# Minibinder design against the nitrite reductase small subunit

The target was the small subunit of nitrite reductase [NAD(P)H] from Pseudomonadota. Its site comprised several strands with neighbouring loops and helical residues, and the binder was an 85-residue miniprotein. All structures and binding effects described here were inferred by computation, not observed.

Target sequence: MSTETITWAPVCALEDIPHLGSRVVRSDTGDIAIFRNDEQVFAVHDKCPHKGGPLSQGIVHGNTVTCPLHSWKIQLDSGDAIAPDVGCTRSFEVKVENGQVLLKA

Starting binder: QNMKELEKVESYDGGWYATLYEFDDGNYYINVYLGEEYLKKFYKEKNYPDLRSASFTLIFKSKKEAIKKFKKIVKKLEEIELELQ

Backbone model:
Amino acid sequence: MSTETITWAPVCALEDIPHLGSRVVRSDTGDIAIFRNDEQVFAVHDKCPHKGGPLSQGIVHGNTVTCPLHSWKIQLDSGDAIAPDVGCTRSFEVKVENGQVLLKA
Amino acid sequence: QNMKELEKVESYDGGWYATLYEFDDGNYYINVYLGEEYLKKFYKEKNYPDLRSASFTLIFKSKKEAIKKFKKIVKKLEEIELELQ
Repeated sequence: MSTETITWAPVCALEDIPHLGSRVVRSDTGDIAIFRNDEQVFAVHDKCPHKGGPLSQGIVHGNTVTCPLHSWKIQLDSGDAIAPDVGCTRSFEVKVENGQVLLKA
Repeated sequence: QNMKELEKVESYDGGWYATLYEFDDGNYYINVYLGEEYLKKFYKEKNYPDLRSASFTLIFKSKKEAIKKFKKIVKKLEEIELELQ
């Protein structure tokens, strides 16, 4: 793959991500959690902004995930913590095409 | 929203866990984590070298039904654990 001339990389079929669940993808800059809610997918760095807990292991509730360590709530579309918590984790572009999940990292 | 952990079962090898919660919205949640080897057995997946693990959440209005499903999930994961030994 050439430079950061951004490309969409296939990850898995949508059905391979559990509903109200996630799959973790390895990357050079750290693990990326890809979450699914029905036909929607979201991708964030698998690290809670509080103390780095694995967001992929959290409880999905609507379009938020609750971190398993200290119950911080993170918005899946932005990676931002929900008040009164503060901070963010990186979000990534992700889409579904023909039942295939594509990640732009 | 606040959640109360009712029960958690962890594998001794760190490859899975299942947790049952009561939420203040009146629902019961099961959260399951599957490491790579358990994920392969649980979903029979192949050819995903960059995928490490998965988790999922199940939601129930009935405590009784949540406990019943939780026990079934734990039993299945314990059977897989024996297969991997």

Each trial mutated the binder in the best design so far and was compared with that design.

## 1. p.Met3Leu

Met3, on the binder's first strand, packed against target Ile59. With leucine, the modelled interface was essentially unchanged. Leu3 also reached target Thr66, while binder Phe23 lost contact with target Ile59. Either hydrophobic side chain appeared adequate, and methionine stayed.

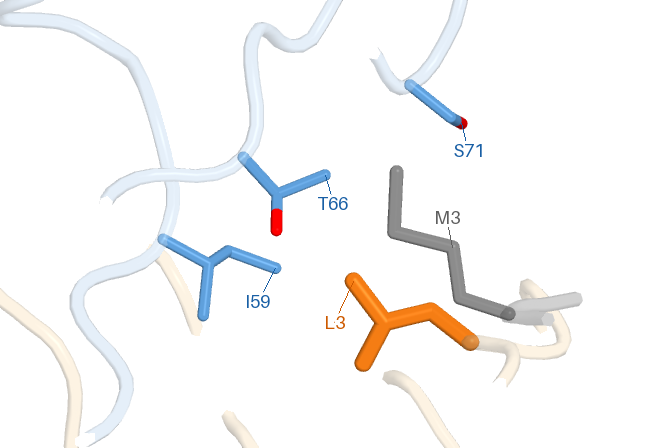
Binder p.Met3Leu near target Ile59, Thr66 and Ser71, with the old side chain gray, the new orange and target residues blue. Only one of the repeated predictions is pictured each time, with dashes for its possible hydrogen bonds; the text goes by what most predictions agree on, which may be fewer bonds.

## 2. p.Ser55Val

Ser55, on the binder's fourth strand, paired its backbone with target Ser22 and made further hydrogen bonds to Ser22 and the target's Ser56 backbone. The modelled interface held level, so serine remained. The variant could not be placed reliably, leaving valine's contacts unknown.

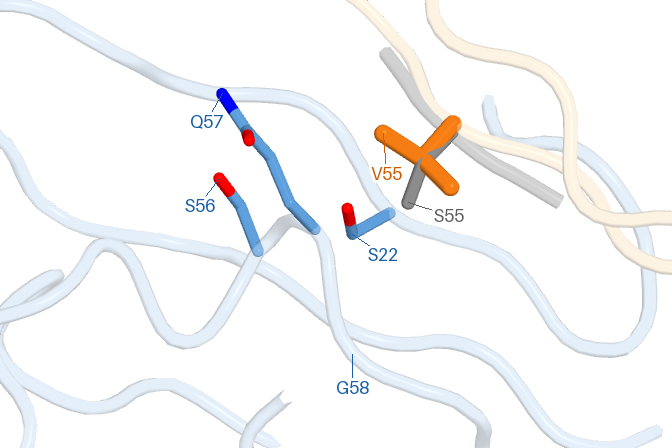
Binder p.Ser55Val near target Ser22, Ser56 and Gln57.

## 3. p.Asn31Tyr + p.Glu45Leu + p.Phe56Trp

Binder strand residues Asn31 and Phe56 touched target Ile59 and Pro18, respectively, and loop residue Glu45 formed a salt bridge with target Arg23. The modelled interface deteriorated, and the mutations were dropped. The binding arrangement was uncertain; added bulk or the lost charge might have contributed.

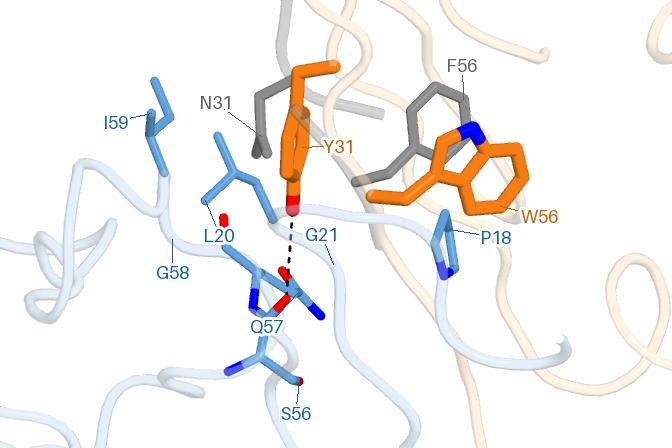
Binder p.Asn31Tyr and p.Phe56Trp near target Pro18, Leu20 and Ile59.

## 4. p.Arg52Glu

Arg52, on the binder's fourth strand, paired its backbone with target Val24 and formed a salt bridge with target Asp31, but lay near the like-charged target Arg26. Reversing its charge left the modelled interface about the same, and arginine stayed. Glu52 bridged to Arg26 but sat near Asp31, apparently trading one repulsion for another.

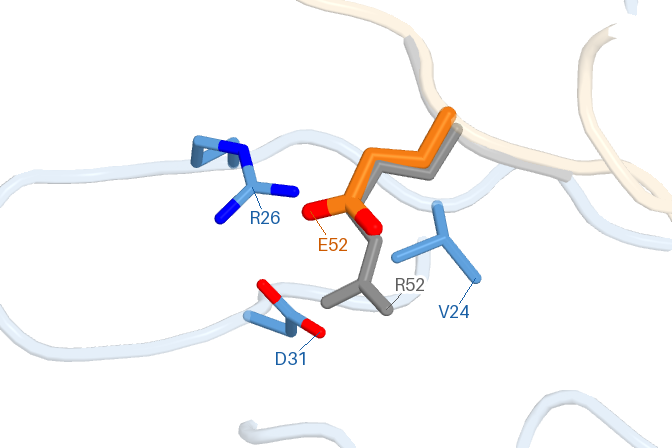
Binder p.Arg52Glu near target Val24, Arg26 and Asp31.

## 5. p.Tyr48Arg

Binder loop residue Tyr48 packed against target Asp16 and hydrogen-bonded to it. The modelled interface improved greatly, making this the best design so far. Arg48 formed a salt bridge with Asp16, suggesting that a positive charge suited this carboxylate better than a hydroxyl. Binder Met3, Glu36 and Leu51 also gained contacts with target Thr66, Arg26 and Cys12, respectively.

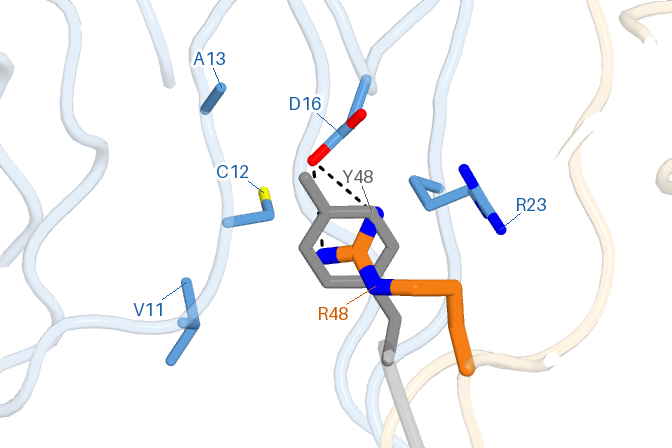
Binder p.Tyr48Arg near target Cys12, Asp16 and Arg23.

## 6. p.Asp50Asn

In the same binder loop, Asp50 made a backbone hydrogen bond with target Arg26. Neutralising it had no clear effect on the modelled interface, and aspartate was retained. Asn50 preserved the bond, which needed no side-chain charge, although binder Pro49 lost its own bond to Arg26.

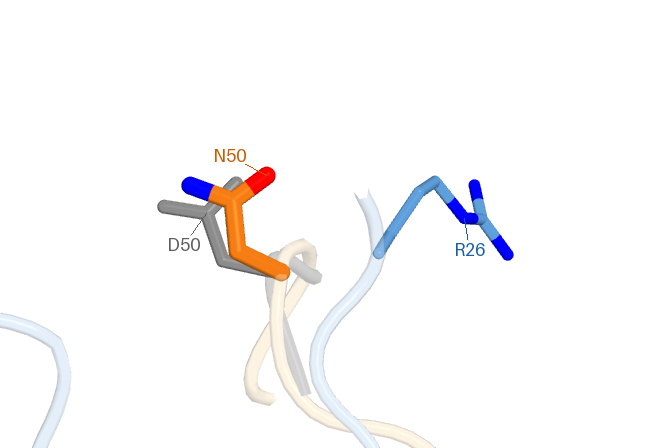
Binder p.Asp50Asn beside target Arg26.

## 7. p.Ser55Ala

Binder Ser55 paired with target Ser22 and made additional hydrogen bonds to target Ser22 and Ser56. Alanine improved the modelled interface and was carried forward. Only the backbone pairing remained, and binder Met3 lost target Thr66. The contacts did not explain the gain, though the hydroxyl seemed dispensable.

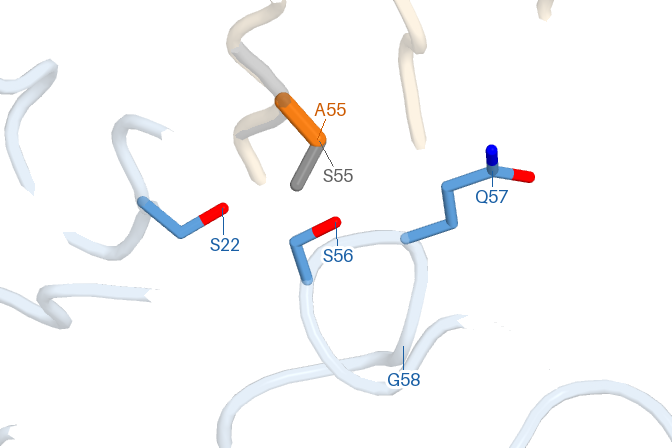
Binder p.Ser55Ala near target Ser22, Ser56 and Gln57.

## 8. p.Ser53Gln

Ser53, on the binder's fourth strand, paired its backbone with target Val24. With glutamine the modelled interface deteriorated, so serine stayed. Gln53 added packing against Val24, but binder Glu36 lost its salt bridge to target Arg26, and binder Arg52 its backbone bond to target Arg23. The longer side chain may have shifted its neighbours.

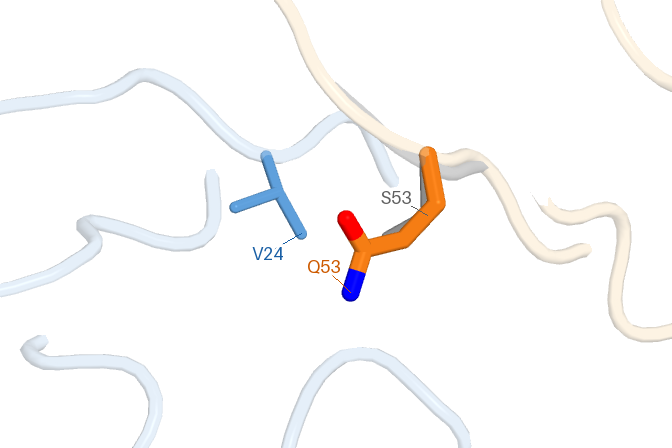
Binder p.Ser53Gln beside target Val24.

## 9. p.Phe23Glu

Phe23, on the binder's second strand, rested against target Ile59. The modelled interface neither improved nor deteriorated, and phenylalanine was kept. Glu23 instead touched and hydrogen-bonded to target His61, perhaps offsetting the lost hydrophobic contact.

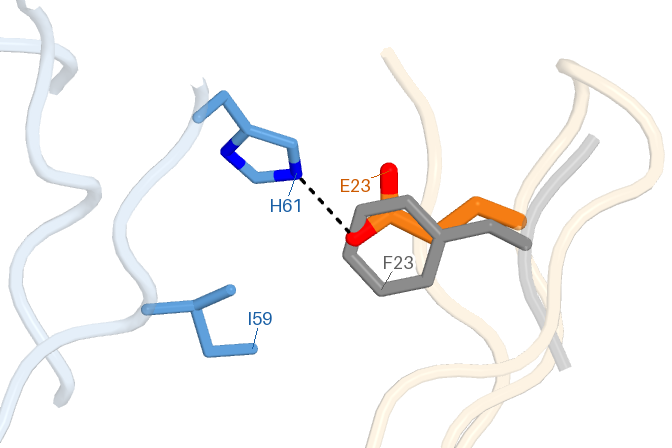
Binder p.Phe23Glu near target Ile59 and His61.

## 10. p.Gln1Asn + p.Glu36Leu + p.Pro49Asp

The binder's terminal Gln1 grazed target His61 and Lys73. Helical Glu36 formed a salt bridge with target Arg26, to which loop residue Pro49 made a backbone bond. A large deterioration of the modelled interface ruled this set out. Asn1 packed against Lys73, but Leu36 made no lasting contact and Asp49 only brushed Arg26. Binder Arg48 also lost its bridge to target Asp16, suggesting a disturbed loop, though no single mutation could be blamed.

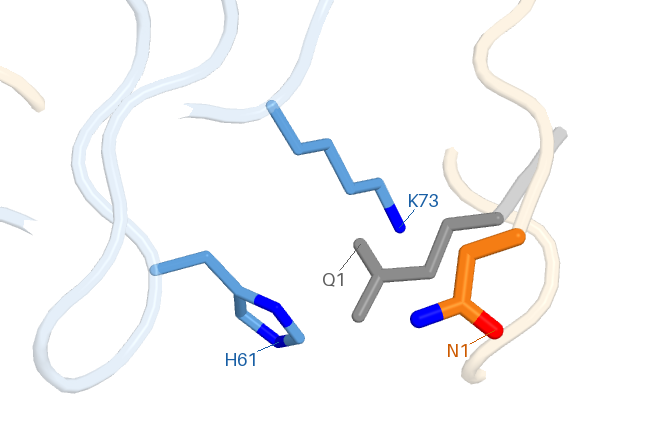
Binder p.Gln1Asn near target His61 and Lys73.

## 11. p.Phe56Leu

Phe56, on the binder's fourth strand, packed against target Pro18. The modelled interface deteriorated, and phenylalanine remained. Leu56 touched the same residue, so the contacts gave no explanation, although a flat aromatic ring might fit proline better.

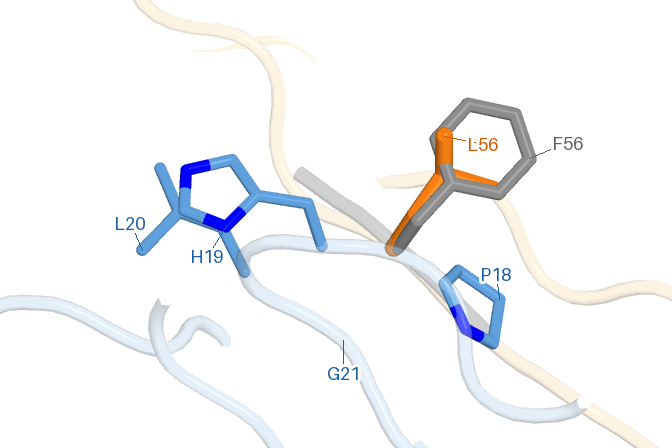
Binder p.Phe56Leu near target Pro18, His19 and Leu20.

## 12. p.Leu51Val

Binder loop residue Leu51 lay against target Cys12 and Arg23. Shortening it made the modelled interface deteriorate sharply, so leucine stayed. Val51 only skimmed target Arg23, Val24 and Val25, and binder Glu36, Arg52 and Ala54 each lost a contact. Leucine's reach probably anchored this loop.

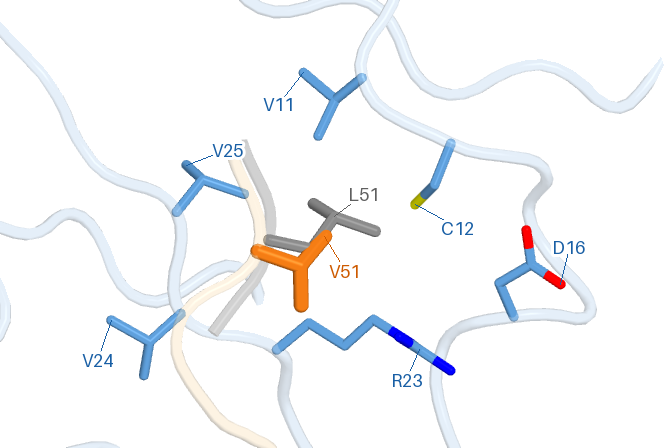
Binder p.Leu51Val near target Cys12, Arg23 and Val25.

## 13. p.Phe23Ala + p.Arg52Thr + p.Ala55Val

Binder Phe23 touched target Ile59, Arg52 contacted target Arg23, Val24, Arg26 and Asp31, and Ala55 paired with target Ser22. The modelled interface deteriorated greatly, and none was kept. Ala23 lost steady contact, Thr52 retained its backbone bonds but lost Val24 packing and the Asp31 bridge, and Val55 touched target Ser56 and Gln57. Lost packing or crowding could have been responsible.

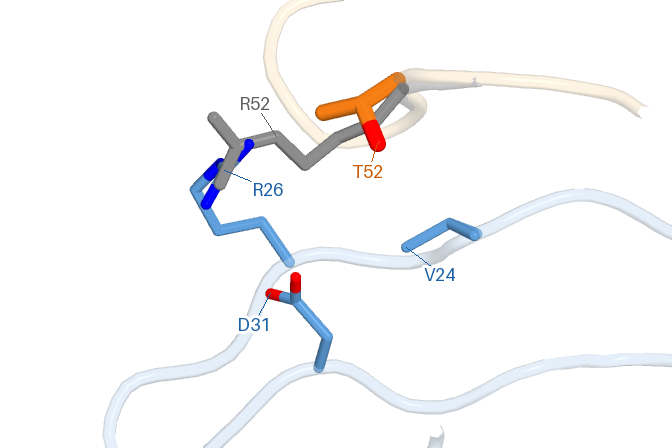
Binder p.Arg52Thr near target Val24, Arg26 and Asp31.

## 14. p.Tyr43Val + p.Glu45Lys + p.Leu51Ile

The binder's helical Tyr43 touched target Pro18, Glu45 bridged to target Arg23 near target Asp16, and Leu51 packed against target Cys12 and Arg23. Together the mutations caused a large deterioration of the modelled interface and were discarded. No dependable arrangement emerged. Lysine facing Arg23 and altered packing were plausible but untested causes.

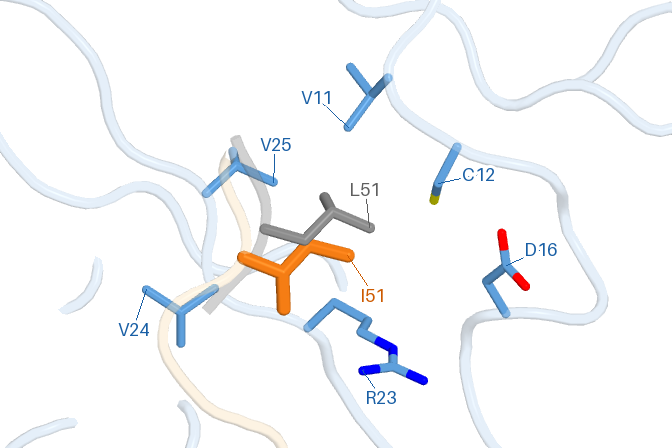
Binder p.Leu51Ile near target Cys12, Asp16 and Arg23.

## 15. p.Ser53Pro

Binder Ser53 contacted target Val24 through backbone pairing. Under proline the modelled interface deteriorated, and serine was retained. Pro53 kept a backbone bond and packed against Val24, but binder Glu36 and Pro49 lost their bonds to target Arg26. As with glutamine, extra bulk here may have displaced neighbouring contacts.

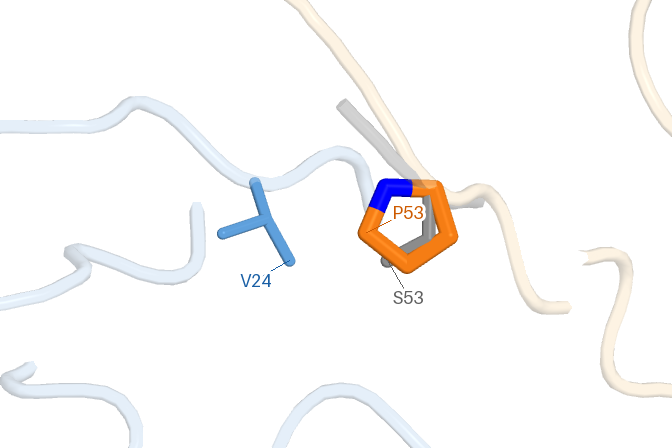
Binder p.Ser53Pro beside target Val24.

## 16. p.Arg52Glu

In the binder now carrying Arg48 and Ala55, Arg52 made backbone bonds to target Arg23 and Val24 and bridged to target Asp31, near target Arg26. The modelled interface deteriorated, so arginine remained. Glu52 lost the Arg23 bond and faced Asp31 without the compensating Arg26 bridge of trial 4, which may explain the difference. Binder Leu51 also exchanged target Cys12 for Val25.

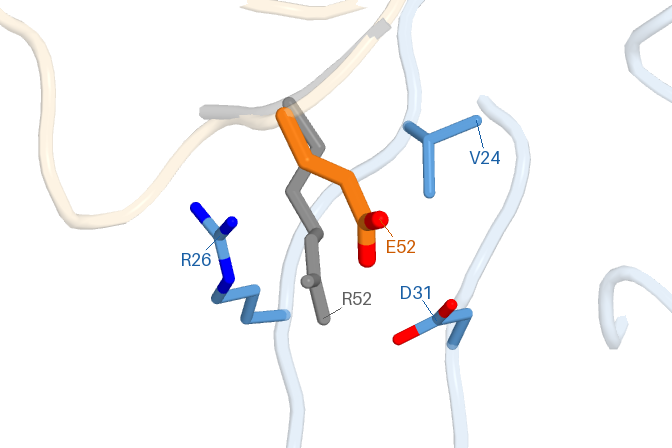
Binder p.Arg52Glu near target Val24, Arg26 and Asp31.

## 17. p.Leu39Ala + p.Arg48Lys + p.Arg52His

The binder's helical Leu39 packed against target Arg23, Arg48 bridged to target Asp16, and Arg52 lay along target Arg23 and Val24, between Arg26 and Asp31. The modelled interface improved, and all three were adopted. Ala39 only grazed Arg23, while Lys48 kept the salt bridge and added packing against Asp16. His52 retained its backbone bonds, reached target Val25 and lost the Asp31 bridge. Binder Ser53 and Ala54 gained contacts with Arg23, whereas Glu36, Pro49 and Asp50 lost their bonds to Arg26. Largely neutral histidine may have eased repulsion from Arg26, but no mutation was tested alone.

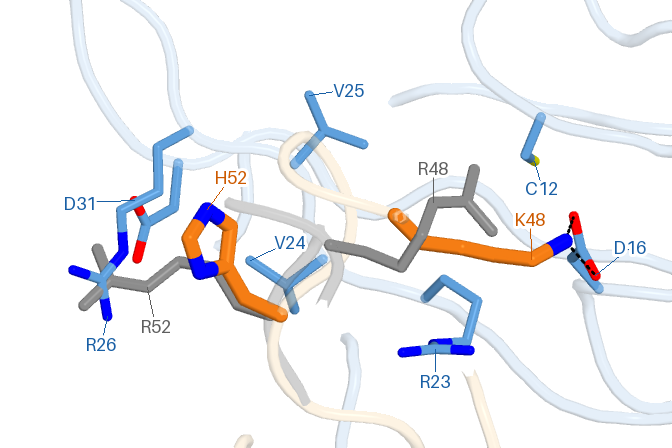
Binder p.Arg52His and p.Arg48Lys near target Asp16, Val24, Arg26 and Asp31.

## The resulting design

The best design overall carried p.Leu39Ala + p.Tyr48Lys + p.Arg52His + p.Ser55Ala. Its modelled interface was confidently placed and greatly improved over the start.

Final binder: QNMKELEKVESYDGGWYATLYEFDDGNYYINVYLGEEYAKKFYKEKNKPDLHSAAFTLIFKSKKEAIKKFKKIVKKLEEIELELQ

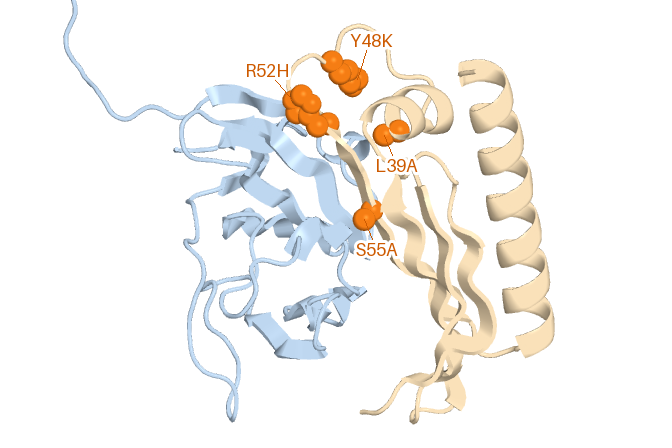
The final complex, with the target pale blue, the binder pale orange and side chains differing from the start as orange spheres.

## What the target wants

The predictions favored a binder strand, residues 52–57, paired by backbone hydrogen bonds with target Leu20, Ser22 and Val24. Along it they favored small side chains, serine at 53 and alanine at 55, with phenylalanine at 56 against target Pro18. Histidine suited position 52, at least alongside its companion mutations.

In the preceding loop, they favored a positive side chain at 48 for target Asp16 and leucine at 51 against target Cys12 and Arg23. Binder Glu45 kept its bridge to Arg23, though it was never tested alone. Binder Met3, Phe23 and nearby tyrosines covered target Ile59 and Gln57, with some latitude at positions 3 and 23.

The predictions argued against valine at binder position 51, glutamine or proline at 53, leucine at 56, and glutamate at 52 when its charge was left uncompensated beside target Asp31.